Helicobacter UPF0102 protein CQA43_01685 presents a binder with a mixed chemical problem. The site includes a β-strand with backbone groups available for hydrogen bonding, aromatic side chains on a neighbouring helix, and charges of both signs. A binder has to cover the nonpolar surface while giving the polar groups partners to replace water.

The target sequence is: MIKNSPNTTQKGKEAESFACEFLGKQGFAILERNFHTRFGELDIIAKKNGILHFVEVKSGVGFEPVYNLTPAKLKKLTKTLNIYLNQQSIQVPYCLSALILSKQTASDNFCVRWLENLTMF

The starting design, a 68-residue minibinder, is: VKINAEPGPGYRLTQKVYLPPSDKSDREVADQAFRLLGIDSPGEQARYILQIRYDPEYPNIAVYRRIN

Co-folded model of the target and the binder:
């Protein structure tokens, strides 16, 4: 199967940049991007109204991304976010959230699905 | 589907949808939202309340689903 690898890479960067701008316009402070551990990664870590959001970003051009929070995915995300919380000595409320971005063509504007409080800890 | 109805305690907010600006009617906005959500069945759509808020930049839809 042949994919437009450069376009896919650019779409990922475009989607992440849009997500950060969108969250900023919604009143979030962006604390971290692309936080990696051996257990997994978190796309965006943001804060609003005293609540920390661990945000996953999914994007698609010409299709609507599917987002499912499986038990296996939740386990990986929980290990990763706990490392972040420990490193920062953070003791505030936090949750997992998802930002699903889609458009029909590369030249279109994104439609946004914001899934907040997927899991409240 | 109920558009702009009050959800009450029997519904929970599942997500918010933000669409690019357009001159679409409430029904057209709801149809677009359901397409993005992959909810094609009228029976399943009947389990939802959509609250549409118009914003100069992006209209947004609060998507409530009946708990049962």
């Amino acid at each position: 199967m042949i994919k437009n690898s450069p376009n896919t890479t650019q779409k990922g960067k475009e989607a992440e940049s849009f997500a950060c701008e969108f969250l900023g316009k919604q009143g979030f402070a962006i604390l971290e991007r692309n936080f990696h551990t051996r257990f997994g990664e978190l796309d965006i870590i943001a804060k609003k109204n005293g609540i920390l959001h661990f945000v996953e970003v999914k994007s698609g051009v010409g299709f609507e991304p599917v987002y499912n929070l499986t038990p296996a995915k939740l386990k990986k995300l929980t290990k990763t976010l706990n490392i972040y919380l420990n490193q920062q000595s953070i003791q505030v409320p936090y949750c997992l959230s998802a930002l699903i971005l889609s458009k029909q063509t590369a030249s279109d504007n994104f439609c946004v699905r914001w899934l907040e409080n997927l899991t409240m800890f | 589907v109920k558009i702009n109805a009050e959800p009450g305690p029997g519904y929970r907010l599942t997500q918010k949808v933000y669409l690019p600006p357009s001159d679409k009617s409430d029904r057209e906005v709801a149809d677009q939202a359901f397409r993005l959500l992959g909810i094609d069945s009228p029976g399943e759509q009947a389990r939802y309340i959509l609250q549409i808020r118009y914003d100069p930049e992006y209209p947004n839809i609060a998507v409530y689903r009946r708990i049962n």

All structures here are computed models of the complex, and all outcomes are predictions from them, not measurements.

At the start, the binder's first strand pairs with the target's strand through backbone hydrogen bonds, from binder Lys16 to target Trp114 and from binder Tyr18 to target Val112. The binder's helix rests Leu36 and Leu37 against the target, and binder Glu57 forms a salt bridge with target Lys25.

## Mutant 1: K2A/G8E/Q15E

K2A/G8E/Q15E outperforms the starting design in silico. On the binder's first strand, Gln15 hydrogen-bonds to target Arg113; Glu15 turns this into a salt bridge and still lies against target Leu115. Loop positions 2 and 8 make no lasting target contact before or after. The new charge pair is the likeliest explanation, though it is not tested alone. All three swaps are carried forward.

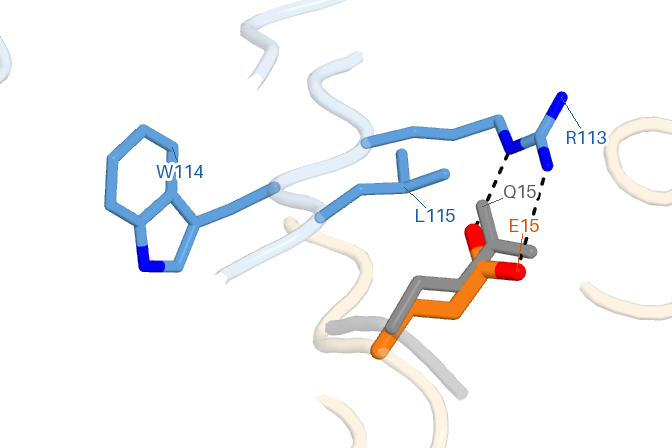
Q15E, with the old side chain in gray, the new one in orange, and target Arg113, Trp114 and Leu115 in blue. In every panel, a dashed line is a polar contact in that particular model; the discussion ignores those that don't recur across predictions.

## Mutant 2: E15D

E15D scores far below the best design so far. Binder Glu15 reaches target Arg113 and Leu115, whereas with Asp15 the model cannot place the binder reliably. Aspartate keeps the charge but is one methylene shorter, which suggests that reach matters here; its poorer fit to β-strands may also contribute. Glu15 stays.

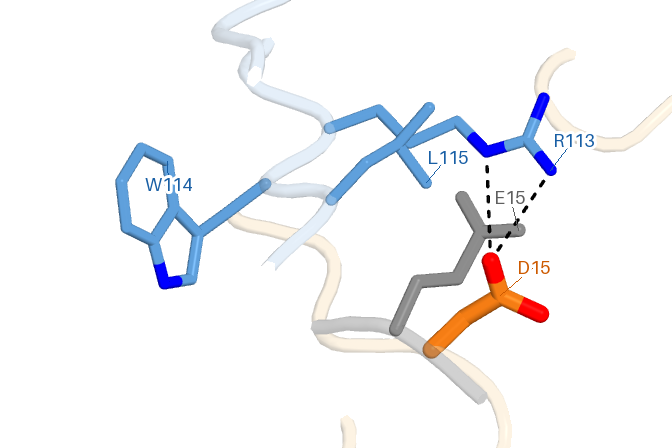
E15D beside target Arg113, Trp114 and Leu115.

## Mutant 3: L19F/Y58H

With L19F/Y58H, the design is far less likely to bind, by the model. Beforehand, binder Leu19 on the first strand touches target Cys111, and binder Tyr58 on the third strand hydrogen-bonds to the backbone of target Phe110. The mutant has no dependable bound arrangement. Histidine may be too short to make that bond, but the effects of the swaps cannot be separated. Neither is kept.

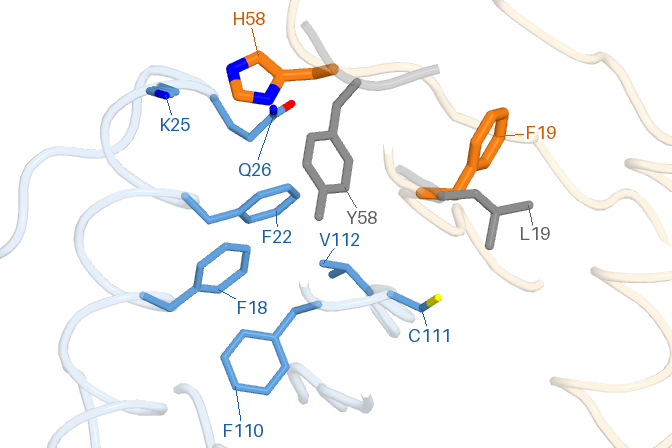
L19F/Y58H laid onto the earlier design's pose, with target residues including Phe22, Phe110 and Cys111.

## Mutant 4: V17I/Y58V

V17I/Y58V underperforms the best design so far in silico. Binder position 17 only grazes target Val112 and Arg113 with either side chain. Binder Val58 loses the tyrosine's hydrogen bond to target Phe110 and merely brushes target Lys25 and Gln26. The binder's helix also loses contacts with target Glu64 and Arg113, so removing the large ring may shift the whole binder. Both swaps are dropped.

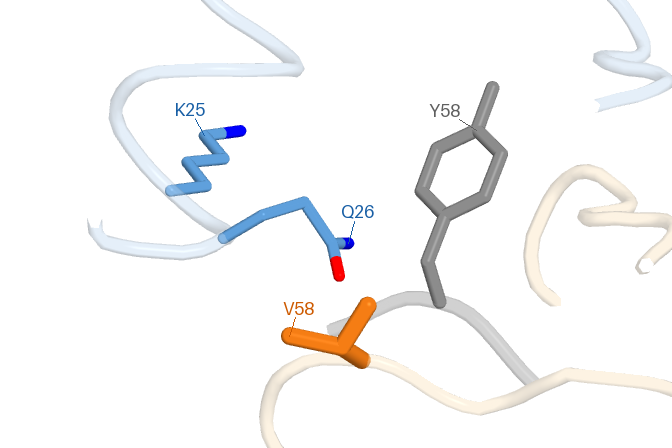
Y58V near target Lys25 and Gln26, with the old binder laid onto the new pose.

## Mutant 5: L36N

L36N is predicted to destabilize the complex severely. From the binder's helix, Leu36 nestles against target Glu64, Cys111 and Arg113; with asparagine, no trustworthy pose emerges. Even charged residues have nonpolar stretches in their side chains, and leucine probably covers these in a way that a small polar amide cannot. Leu36 is retained.

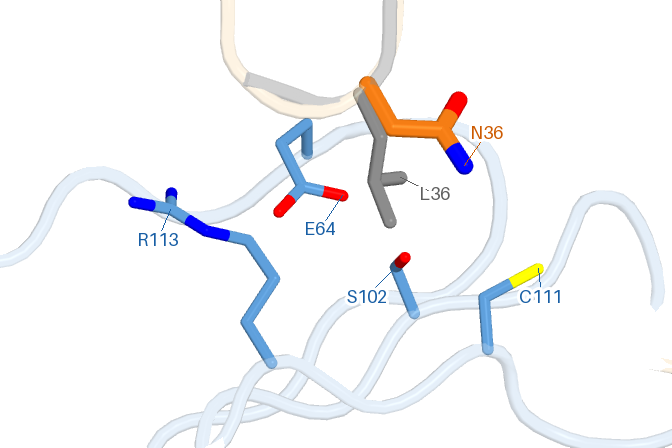
L36N laid onto the earlier design's pose, among target Glu64, Ser102, Cys111 and Arg113.

## Mutant 6: K16G

K16G scores far below the best design so far. Binder Lys16 pairs with target Trp114 backbone to backbone, and the glycine mutant cannot be positioned with confidence. Glycine could make the same hydrogen bond, but its flexibility likely makes the strand harder to hold in the extended shape that pairing needs. The swap is discarded.

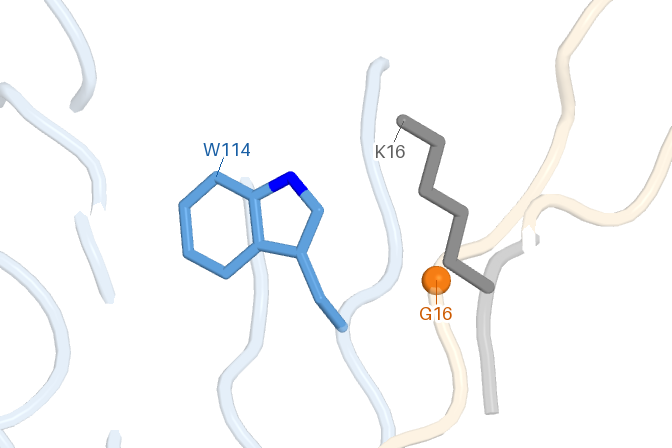
K16G next to target Trp114.

## Mutant 7: Y18H/L36Y/L37W

Y18H/L36Y/L37W underperforms by a wide margin in silico. Binder Tyr18 normally lies against target Phe22, Gln26 and Val112, while binder Leu36 and Leu37 both meet target Arg113. After the swaps, the model finds no convincing placement. A smaller, more polar ring on the strand could lose packing, and bulkier rings on the helix could crowd the interface, but no single swap can be blamed. None is kept.

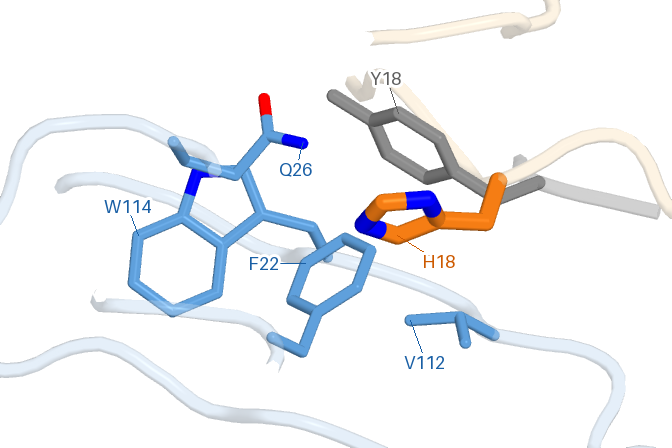
Y18H laid onto the earlier design's pose, with target Phe22, Gln26, Val112 and Trp114.

## Mutant 8: A5G/L19F/I49R

The model rates A5G/L19F/I49R far less likely to bind than the best design so far. Of the original binder residues, only Leu19 steadily touches the target, at Cys111, and the mutant's pose is too uncertain to read. Glycine in a loop or a charge on the second strand might disturb the binder's own fold, but the contacts do not settle the cause. All three are set aside.

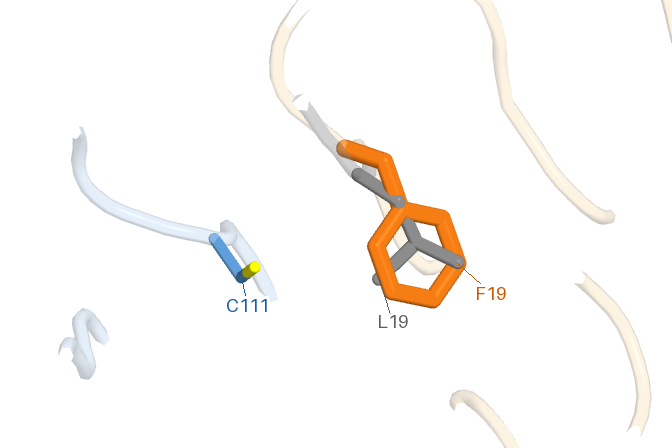
L19F beside target Cys111.

## Mutant 9: Y11F/V17T/Y58H

A large destabilization is predicted for Y11F/V17T/Y58H. Before the swaps, binder Tyr11 has no regular target partner, Val17 skims the target's strand, and Tyr58 bonds to the backbone of target Phe110. Afterwards, no reliable complex is found. Y58H is shared with mutant 3, which casts suspicion on it without isolating it. The design stays as it was.

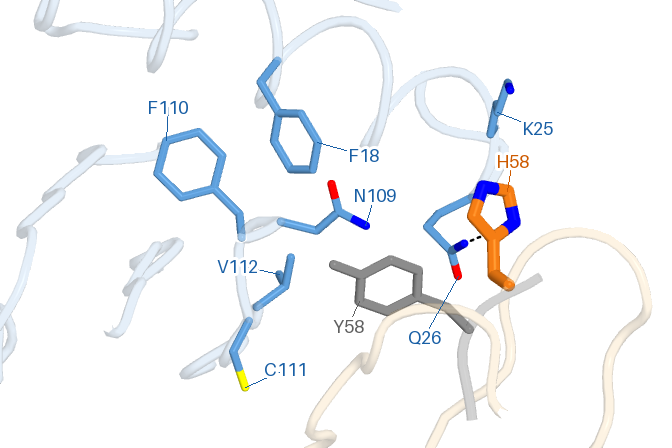
Y58H with nearby target residues including Lys25, Gln26 and Phe110.

## Mutant 10: G38R/A62D

G38R/A62D scores above the best design so far. In a binder loop, Gly38 makes no steady contact, whereas Arg38 reaches the backbone of target Glu64 with a hydrogen bond. Position 62, on the third strand, engages the target in neither form. Elsewhere, binder Lys16 now leans on target Trp114, while binder Pro20 and Tyr58 lose their contacts with target Phe110. Arginine's long reach plausibly explains the gain, though Asp62 may contribute. Both swaps are carried forward.

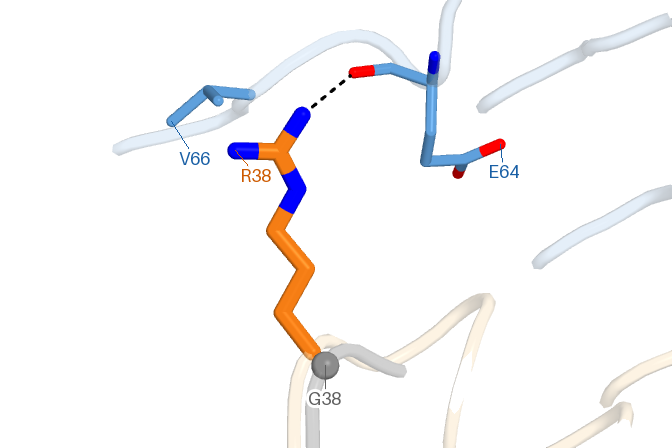
G38R with target Glu64 and Val66.

## Mutant 11: L36K

L36K makes binding far less likely, by the model. Binder Leu36 now sits against target Cys111 and Arg113, and lysine leaves the binder without a credible pose. Although target Glu64 is close, a positive charge here would also approach Arg113. Together with L36N, this points to a need for nonpolar packing, and leucine stays.

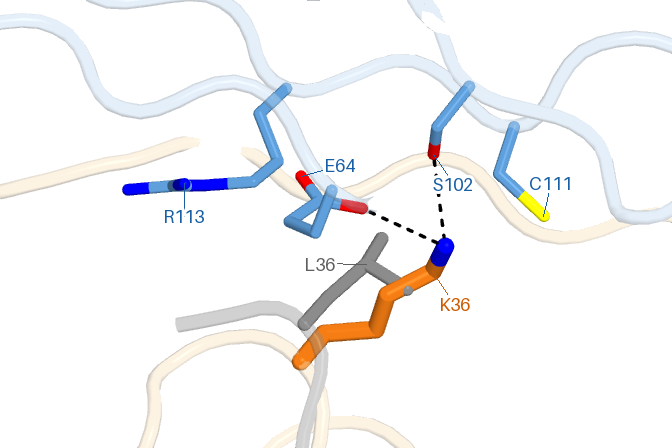
L36K among target Glu64, Ser102, Cys111 and Arg113.

## Mutant 12: P59I

P59I greatly outperforms the best design so far in silico. Neither residue at this third-strand position holds a contact with the target, but its neighbours change: binder Glu57 regains its salt bridge with target Lys25, and binder Tyr58 settles against target Phe22. Binder Pro20 also returns to target Phe110. Proline restricts the backbone and lacks an amide hydrogen, whereas isoleucine favors strands, so the swap probably helps this segment present its side chains. It is carried forward.

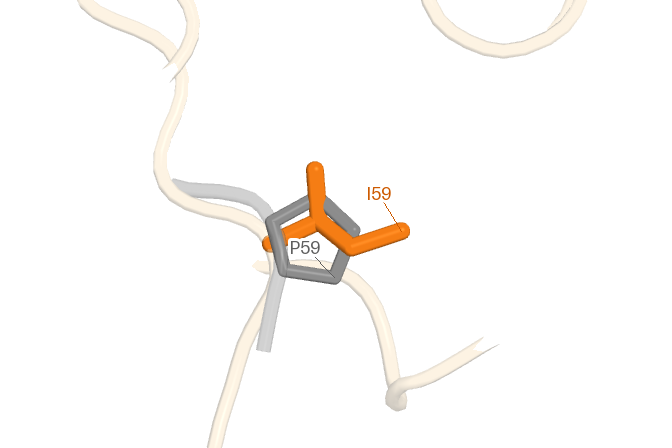
P59I, with no target residue close enough to be drawn.

## Mutant 13: L13E/L19F/L50F

L13E/L19F/L50F scores about level with the best design so far. Binder Phe19 touches target Cys111 as leucine did, and strand positions 13 and 50 remain without steady target partners. Binder Leu36 picks up a contact with target Arg113, to no evident benefit. The swaps are not adopted.

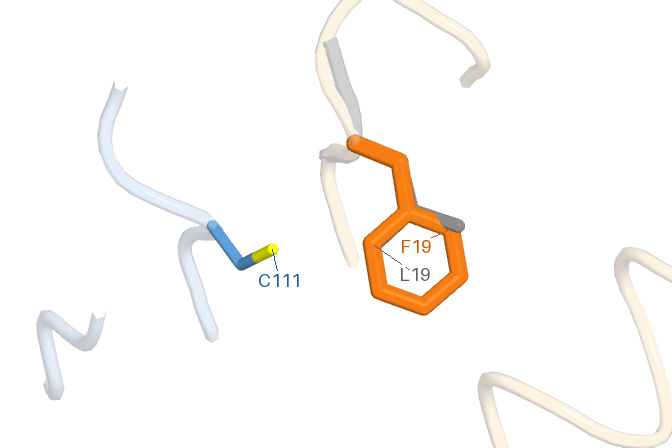
L19F from the triple swap, near target Cys111.

## Mutant 14: Y58L

Y58L is predicted to destabilize the complex. Binder Tyr58 rests against target Phe22, but leucine only grazes Phe22 and Gln26, and the salt bridge from binder Glu57 to target Lys25 disappears. Hydrophobicity alone seems insufficient; the length and flat face of the tyrosine ring probably matter. Tyr58 remains.

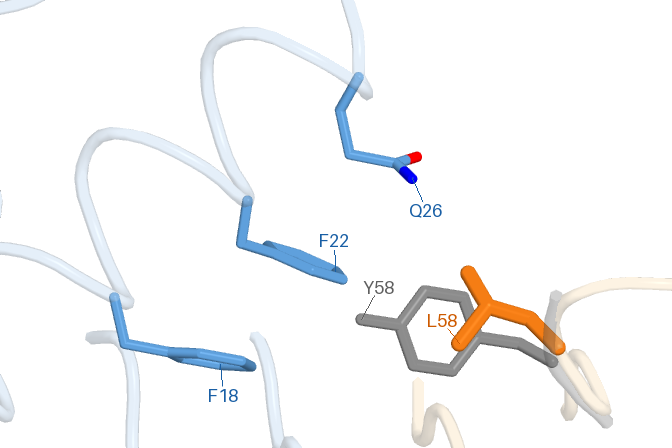
Y58L with target Phe18, Phe22 and Gln26.

## Mutant 15: L19F

On its own, L19F leaves predicted binding essentially unchanged. Either side chain meets target Cys111, and binder Leu36 again gains contact with target Arg113. This hints that the accompanying swaps drove the losses in mutants 3 and 8, although those were built on an earlier design that may have been less tolerant. Leu19 is kept.

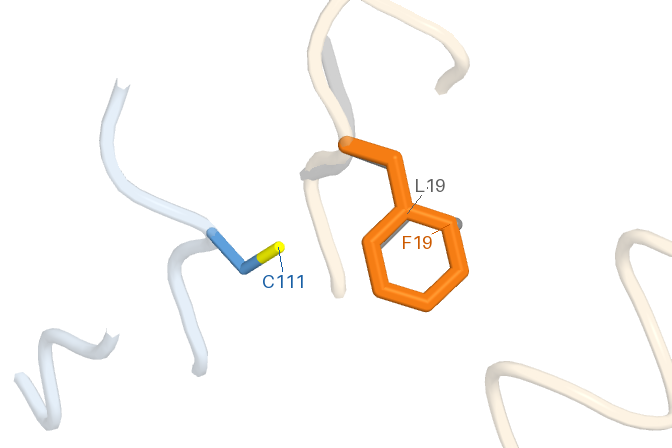
The single swap L19F beside target Cys111.

## Mutant 16: D23G

D23G performs on a par with the best design so far in silico. This binder loop position has no persistent target contact as aspartate or glycine. Added flexibility appears easier to absorb here than in the pairing strand. The swap is not taken up.

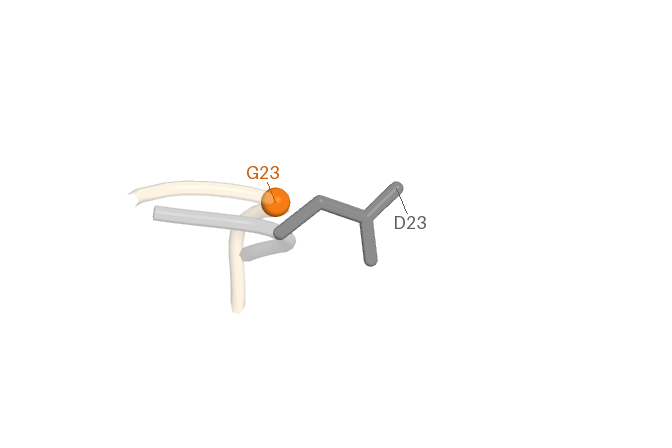
D23G, with no target residue near enough to be shown.

## Mutant 17: Y58R

Y58R scores far below the best design so far. Binder Arg58 still lies against target Phe22, while binder Pro20 loses its contact with target Phe110. These changes hardly explain so large a drop. One possibility is that arginine replaces a favorable aromatic pairing with a positive charge near target Lys25. Tyrosine is retained.

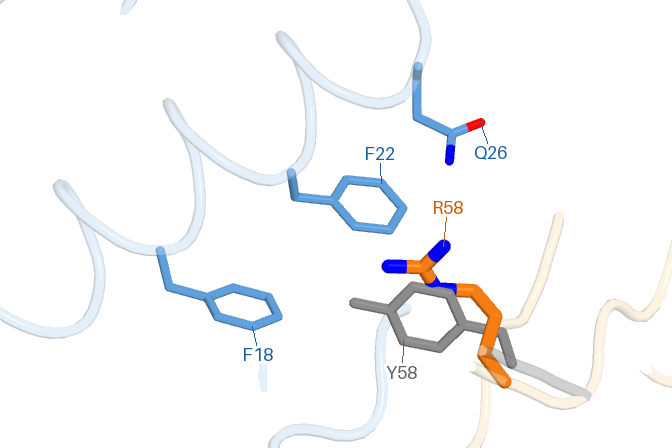
Y58R with target Phe18, Phe22 and Gln26.

## The resulting design

The best design overall is mutant 12, which carries K2A/G8E/Q15E/G38R/P59I/A62D. It scores far above the start, and its interface is predicted with confidence.

Its sequence is: VAINAEPEPGYRLTEKVYLPPSDKSDREVADQAFRLLRIDSPGEQARYILQIRYDPEYINIDVYRRIN

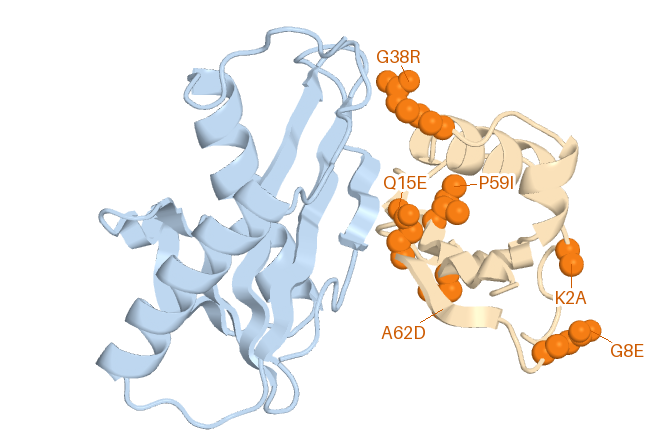
The final complex, with the target in pale blue, the binder in pale orange, and side chains that differ from the start as orange spheres.

## What this target wants

The predictions favor a binder that pairs with target Val112 and Trp114 through the backbone of binder positions 18 and 16. On that binder strand, they favor glutamate at 15 to reach target Arg113, and accept leucine or, in the final design, phenylalanine at 19 over target Cys111. The best design also keeps Tyr18 against target Phe22 and Pro20 against target Asn109, Phe110 and Cys111, though neither is tested alone.

Around the strand, the model prefers nonpolar leucine at binder position 36 and tyrosine at 58. Isoleucine at 59 appears to help Tyr58 meet target Phe22 and Glu57 meet target Lys25. A long hydrogen-bond donor at 38, directed at the backbone of target Glu64, is probably useful too.

The predictions argue against shortening the binder's acid at 15, putting glycine at 16, placing a polar or charged residue at 36, exchanging Tyr58 for an aliphatic or positively charged side chain, and leaving proline at 59.